User: How does this nanobody sit on its target, an HD-GYP domain-containing protein from Bacillaceae?

Target: MYFTIYCFTLFSNIENNGILDCVLYHHERFDGRGYPNQLKGNDIPLSARIIAIVDSYDAMTSKRLYRNEFTKEEALNEIKKHKGTQFDPEIAEVFINIIGEELTFH

Starting design: QVKLEESGGGLVQAGGSLRLSCAASGSILYGYDVGWFRQAPGKEREFVADIFHFGSITYYADSVKGRFTIYRDNYKNTVYLQMNSLKPEDTAVYYCNAESPYTDEDYWGQGTQVTVSS

A model of the two together, with the target as the first chain:
């Protein structure tokens, strides 16, 4: 739903074609088993590696008509389980820490 | 417009296995959240399993955890539901649903019958 907004908001200041890279490659997996080009590790553009995590978290925690959403903690645990496989492990760790701090404020 | 076609249903003995397929035409499934739902006679349609549009993150109804596995093959533009250790209570029409994460669009297949005999 907000995928294009996330790409624009987060990556409009990147010198490369960050928004286009985000759109084209956000389904690539850090382990190289994704699509469309089976890019691996840092061969995946940075913006695509970031949005893969953000989009996944948003999708898991969003209310759906036919599906139960995950709690924020459940979604973070899923992201943690996939560090180094689906997700860039360093970016995932940063994301988990940021969202984890938000959860402990209240 | 996406058209979904389920296949792989049939009659099977309790304890047996079936693999359902949800093949798409008219668009590519790798950008969709795809799930399986089922409806037994006289009951409401219920969620079975879902695979997110990204990677291989999946989730399952409690009643099927450990027995059913959902996965996708982007090369064949198909999502599968492997159903093991089938029970008579799994008897239902199984429907595939594809939901766009970017729009309000969703698509349903016509369903495939699964019958598990004692």
């Amino acid at each position: 739903m907000y995928f294009t907004i996330y790409c624009f908001t987060l990556f409009s200041n990147i010198e490369n074609n960050g928004i286009l890279d985000c759109v084209l490659y956000h389904h690539e997996r850090f382990d190289g088993r994704g699509y469309p080009n089976q890019l691996k590790g840092n061969d995946i553009p940075l913006s695509a590696r970031i949005i893969a995590i953000v989009d996944s978290y948003d999708a898991m925690t969003s209310k759906r008509l036919y599906r139960n959403e995950f709690t924020k903690e459940e979604a973070l645990n899923e992201i943690k389980k996939h560090k180094g496989t689906q997700f860039d492990p360093e970016i995932a760790e940063v994301f988990i820490n940021i969202i984890g701090e938000e959860l402990t404020f209240h | 417009q996406v058209k979904l076609e389920e296949s792989g249903g049939g009659l099977v003995q309790a304890g047996g296995s079936l693999r359902l397929s949800c093949a798409a035409s008219g668009s590519i499934l790798y950008g969709y959240d795809v799930g399986w739902f089922r409806q037994a006679p006289g009951k409401e349609r219920e969620f079975v399993a879902d695979i997110f549009h990204f990677g291989s993150i999946t989730y399952y109804a409690d009643s099927v955890k450990g027995r059913f596995t959902i996965y996708r093959d982007n090369y064949k533009n198909t999502v599968y539901l492997q159903m093991n250790s089938l029970k008579p209570e799994d008897t239902a029409v199984y429907y595939c649903n594809a939901e766009s994460p970017y729009t309000d669009e969703d698509y349903w297949g016509q369903g495939t019958q699964v019958t598990v005999s004692s």

Expert: All structures and binding outcomes here are computed, not measured. Numbering runs sequentially along each chain, without an antibody scheme.

The binder's Asp50 and Glu99 form salt bridges with target Arg67, flanked by binder Phe37, Phe47 and Tyr59. In CDR2, Phe52 and Ile57 cover target Met60. CDR1's Tyr30 rests against target His27 and Tyr35, while CDR3's Tyr102 reaches target Phe3 and His26.

User: After F52L, how well does it bind?

Expert: Probably better than before. Leucine keeps phenylalanine's contacts with target Ala59 and Met60, and binder Phe47 gains one with target Tyr66. A smaller hydrophobic side chain may fit this patch more easily. This becomes the parent sequence.

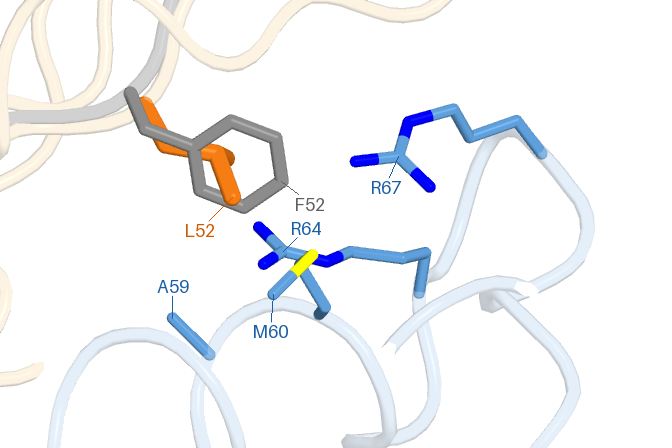
F52L beside target Ala59 and Met60, with the old side chain gray, the new one orange and target residues blue. The close-ups each come from a single predicted structure, whose polar contacts are dashed; the text counts only contacts that most of the models share.

User: Which way does affinity move with Y30D/D33S?

Expert: Downward, by prediction, with no reliable pose. In the parent sequence, CDR1's Tyr30 packs against target His27 and Tyr35 and hydrogen-bonds to the His27 backbone, while binder Asp33 pairs with target Arg64. Losing either the ring or that salt bridge could matter.

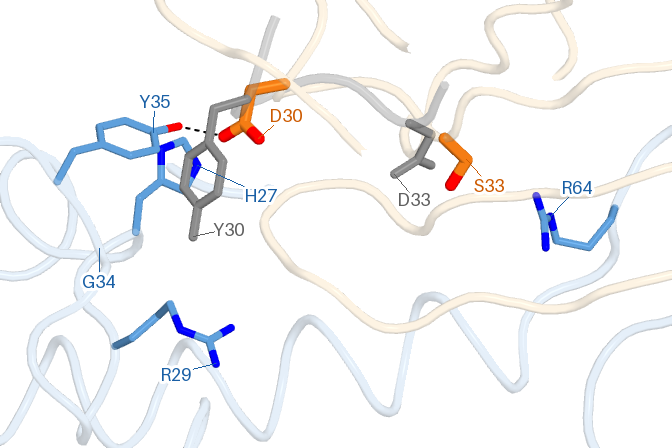
Y30D/D33S near target His27, Tyr35 and Arg64.

User: Briefly, Y30P/Y102F and binding?

Expert: The pair is predicted to impair it greatly, leaving placement uncertain. Proline constrains CDR1, and phenylalanine lacks the hydroxyl that binder Tyr102 can offer target His26. Their effects cannot be separated.

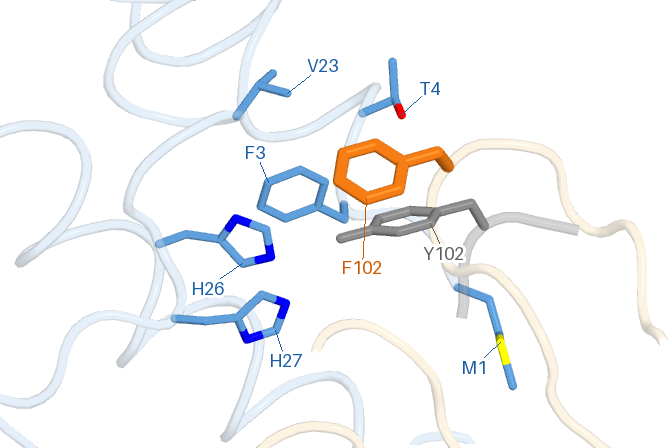
Y102F near target Phe3 and His26.

User: Would Y30T/D33G be a step backward?

Expert: Yes, modelled binding worsens sharply, and no dependable pose emerges. Again the binder gives up both the ring against target Tyr35 and the charge facing target Arg64, so neither can be singled out.

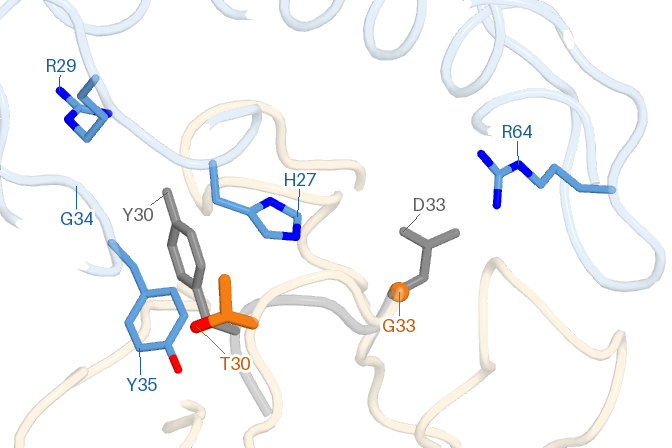
Y30T/D33G laid onto the earlier design's pose, near target His27, Tyr35 and Arg64.

User: What's the verdict on Y30N/D50Y/L52E?

Expert: Unfavorable: much weaker predicted binding, with no settled placement. Besides changing CDR1, this removes the acid paired with target Arg67 and puts a charge where leucine met target Ala59 and Met60. Any of these could be costly.

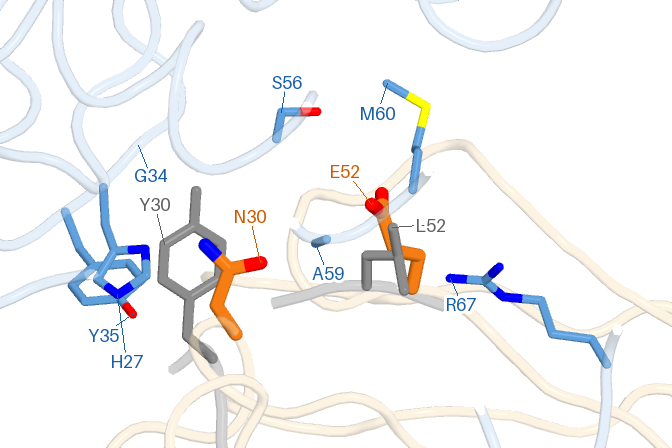
Y30N and L52E near target Tyr35, Ala59 and Met60.

User: Is Y30F/D50R/S56T beneficial, detrimental or neutral?

Expert: Strongly detrimental in the prediction, which gives no trustworthy pose. Binder Arg50 might repel target Arg67, though the other substitutions could disturb hydrogen bonds to target His27 and Arg29.

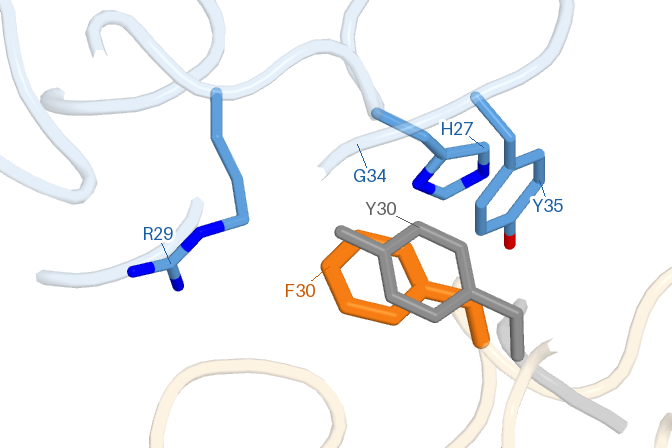
Y30F near target His27 and Tyr35.

User: How well does it bind after S56D/P101R/Y102H?

Expert: Probably better. Binder Asp56 turns serine's hydrogen bond with target Arg29 into a salt bridge and adds a backbone hydrogen bond to target Gln86. In CDR3, Arg101 bonds to the target's Lys63 backbone, although it nears the like-charged Arg64. Binder His102 keeps target Phe3 but loses the bond to His26. The new charge pair plausibly helps, but is not isolated. All three substitutions carry forward.

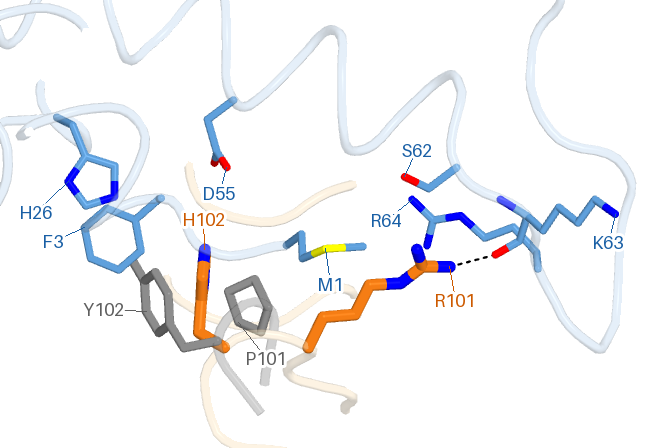
Y102H and P101R near target Phe3, His26, Lys63 and Arg64.

User: Where does affinity go with Y30G/F54G?

Expert: Sharply upward, as computed. Binder Gly30 only grazes target Tyr35, but neighboring Gly31 gains a backbone hydrogen bond to it. In CDR2, Gly54 gives up phenylalanine's packing on target His26, His27 and Ala52 while keeping the backbone bond to Gln86. Shedding bulk may let the loops settle better, and Tyr30 is evidently dispensable in this combination. This is the new parent sequence.

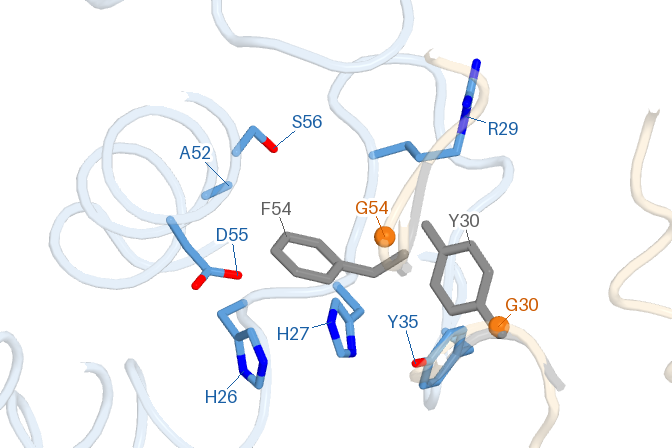
F54G and Y30G near target His26, His27, Tyr35 and Ala52.

User: What does Y59L do to binding?

Expert: It is expected to impair it badly. CDR2's Tyr59 packs against target Arg67 and Phe70, whereas leucine keeps only Phe70. Other contacts shift, with binder Leu52 leaving target Ala59. A flat ring probably suits the arginine better.

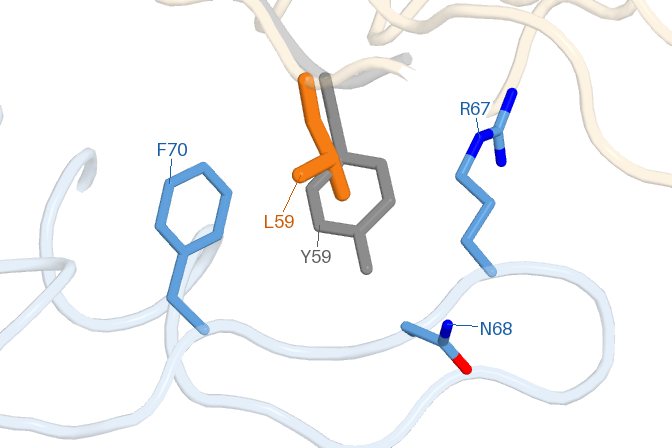
Y59L beside target Arg67 and Phe70.

User: Would I28L/G54P/G55E be a step backward?

Expert: Yes, a large one in the prediction. CDR1's Leu28 loses isoleucine's contact with target Tyr35. Binder Pro54 and Glu55 press against target Gln86, but the backbone bonds to it from binder positions 54 and 56 disappear, as does binder His53's hold on target Asp55. The CDR2 turn may need its glycines.

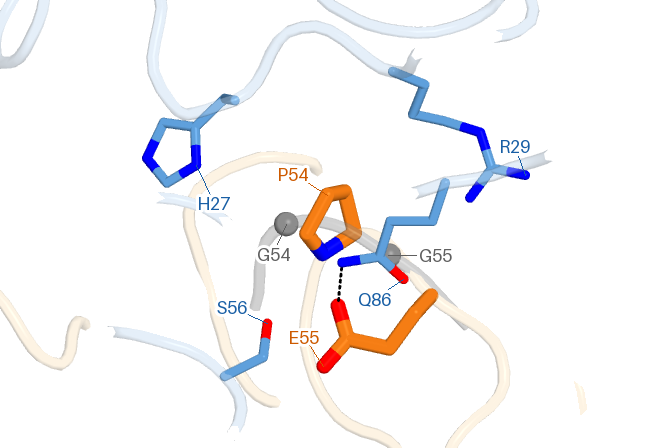
G54P and G55E near target Arg29 and Gln86.

User: And the verdict on I57L?

Expert: Unfavorable: far weaker computed binding, and no clear pose. CDR2's Ile57 nestles against target Met60, Glu78 and Phe87. Leucine is similarly hydrophobic but branches differently, suggesting that shape matters here.

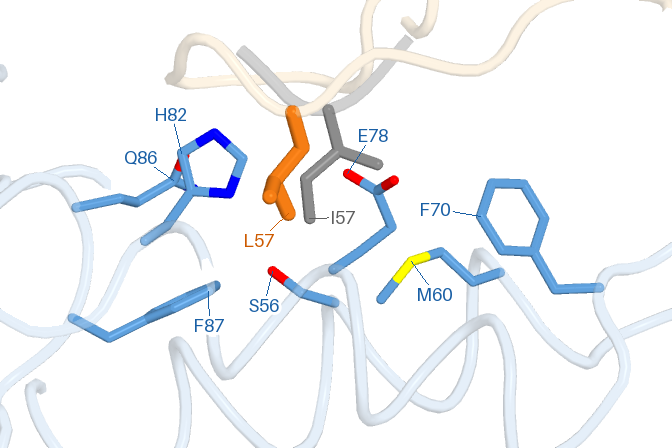
I57L among target Met60, Glu78 and Phe87.

User: Which label fits H53I: beneficial, detrimental or neutral?

Expert: Detrimental, and predicted to be severely so. CDR2's His53 packs against target Asp55 and hydrogen-bonds to it, which isoleucine's side chain cannot do. It meets target His27 instead. New bonds form along the loop, but binder Asp33 loses target Arg64 and binder Gly31 loses Tyr35. The histidine may help hold the whole arrangement.

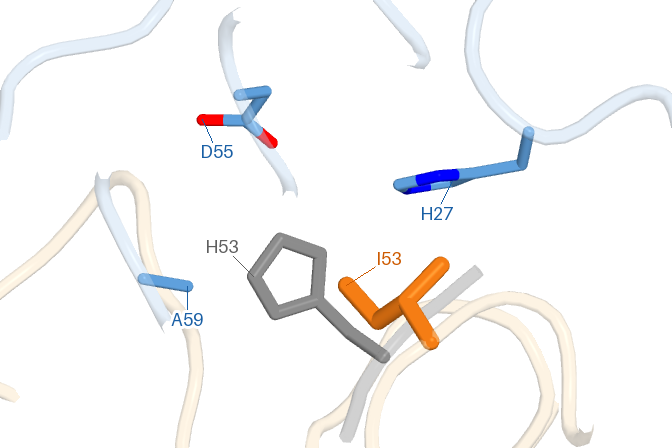
H53I near target His27 and Asp55.

User: After H102N, how well does it bind?

Expert: Probably about as well as before. Binder His102, which now hydrogen-bonds to target Asp55, gives way to an asparagine bonded to the target's Phe3 backbone. Both pack against Phe3, so the exchange seems even. The parent sequence keeps histidine.

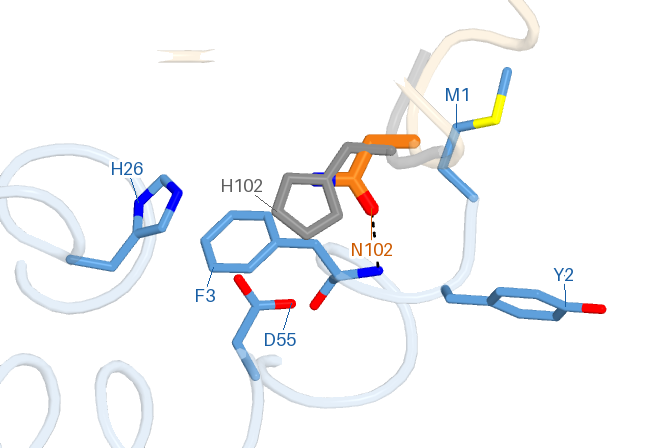
H102N near target Phe3 and Asp55.

User: Which way does affinity move with G54L/I57F/R101M?

Expert: Steeply downward in the model, with placement unresolved. Leucine adds bulk to the turn by target Gln86, and phenylalanine may crowd target Met60 and Phe87. Binder Arg101 only brushes the target in this parent sequence, but no substitution is isolated.

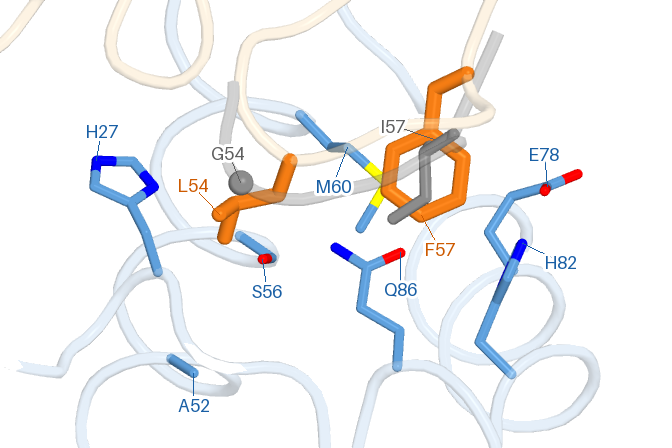
I57F and G54L near target Met60, Glu78 and Gln86.

User: Briefly, Y59R and binding?

Expert: It is predicted to impair it heavily. Arginine keeps target Phe70 and bonds to the Asn68 backbone, but brings positive charge close to target Arg64 and Arg67. Like leucine, it loses tyrosine's packing on Arg67, which may be their shared weakness.

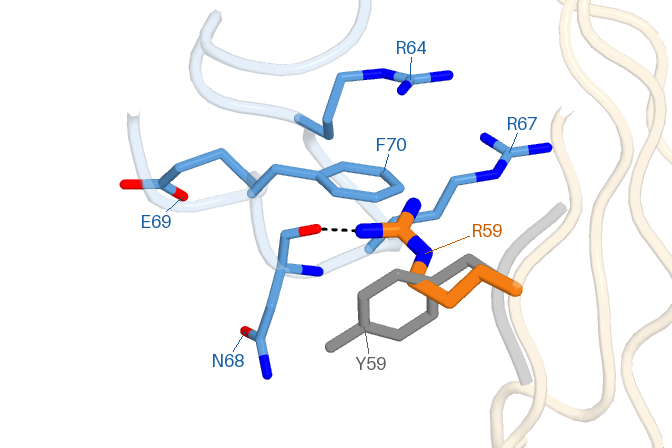
Y59R near target Arg64, Arg67, Asn68 and Phe70.

User: Would G31D be a step backward?

Expert: No, predicted binding more or less stands still. CDR1's Asp31 keeps glycine's backbone bond to target Tyr35 and adds packing and hydrogen bonds with His27 and Tyr35. The contacts don't explain why this brings no gain. Glycine stays.

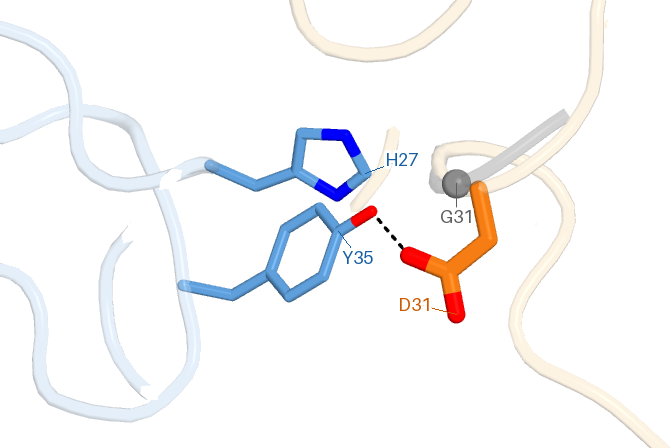
G31D beside target His27 and Tyr35.

User: What's the verdict on D56L/I57L/R101W?

Expert: Unfavorable: much weaker expected binding, without a credible pose. Leucine at binder position 56 cannot form the salt bridge to target Arg29, and tryptophan adds bulk to CDR3. I57L alone already gives a large predicted loss, so the other substitutions' roles are unclear.

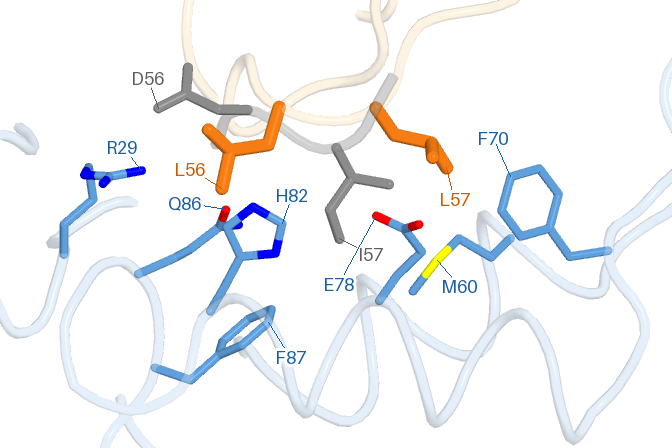
I57L and D56L near target Arg29, Met60 and Phe87.

User: Which design is best overall?

Expert: The one carrying Y30G/F52L/F54G/S56D/P101R/Y102H. It is predicted to bind far better than the start, with moderate confidence in its interface.

Final design: QVKLEESGGGLVQAGGSLRLSCAASGSILGGYDVGWFRQAPGKEREFVADILHGGDITYYADSVKGRFTIYRDNYKNTVYLQMNSLKPEDTAVYYCNAESRHTDEDYWGQGTQVTVSS

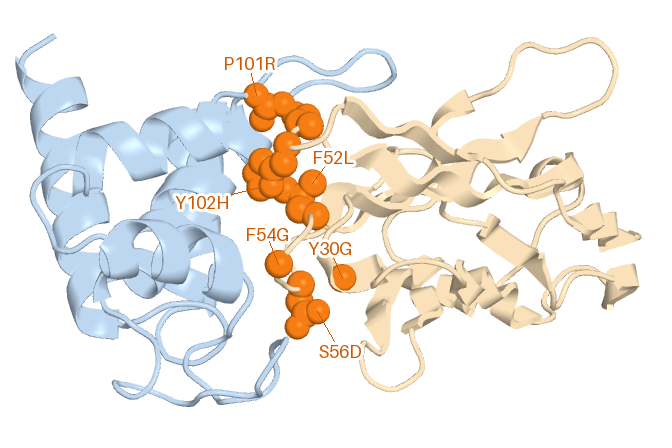
The final complex, with the target pale blue, the binder pale orange and side chains that differ from the start as orange spheres.

User: What does this target want from a binder?

Expert: The predictions favor an interface centered on CDR2. Single substitutions support leucine at binder position 52 against target Ala59 and Met60, histidine at 53 bonding to target Asp55, isoleucine at 57 against target Met60 and Phe87, and tyrosine at 59 against target Arg67 and Phe70.

They also favor acids at binder positions 33, 50 and 56, facing target Arg64, Arg67 and Arg29 respectively, and glycines at 30 and 54, though that evidence comes from combined substitutions. Binder position 31 accepts glycine or aspartate, and 102 histidine or asparagine.

The predictions argue against positive charge beside target Arg67, bulk or rigidity in the CDR2 turn, and even a modest change of shape at binder position 57.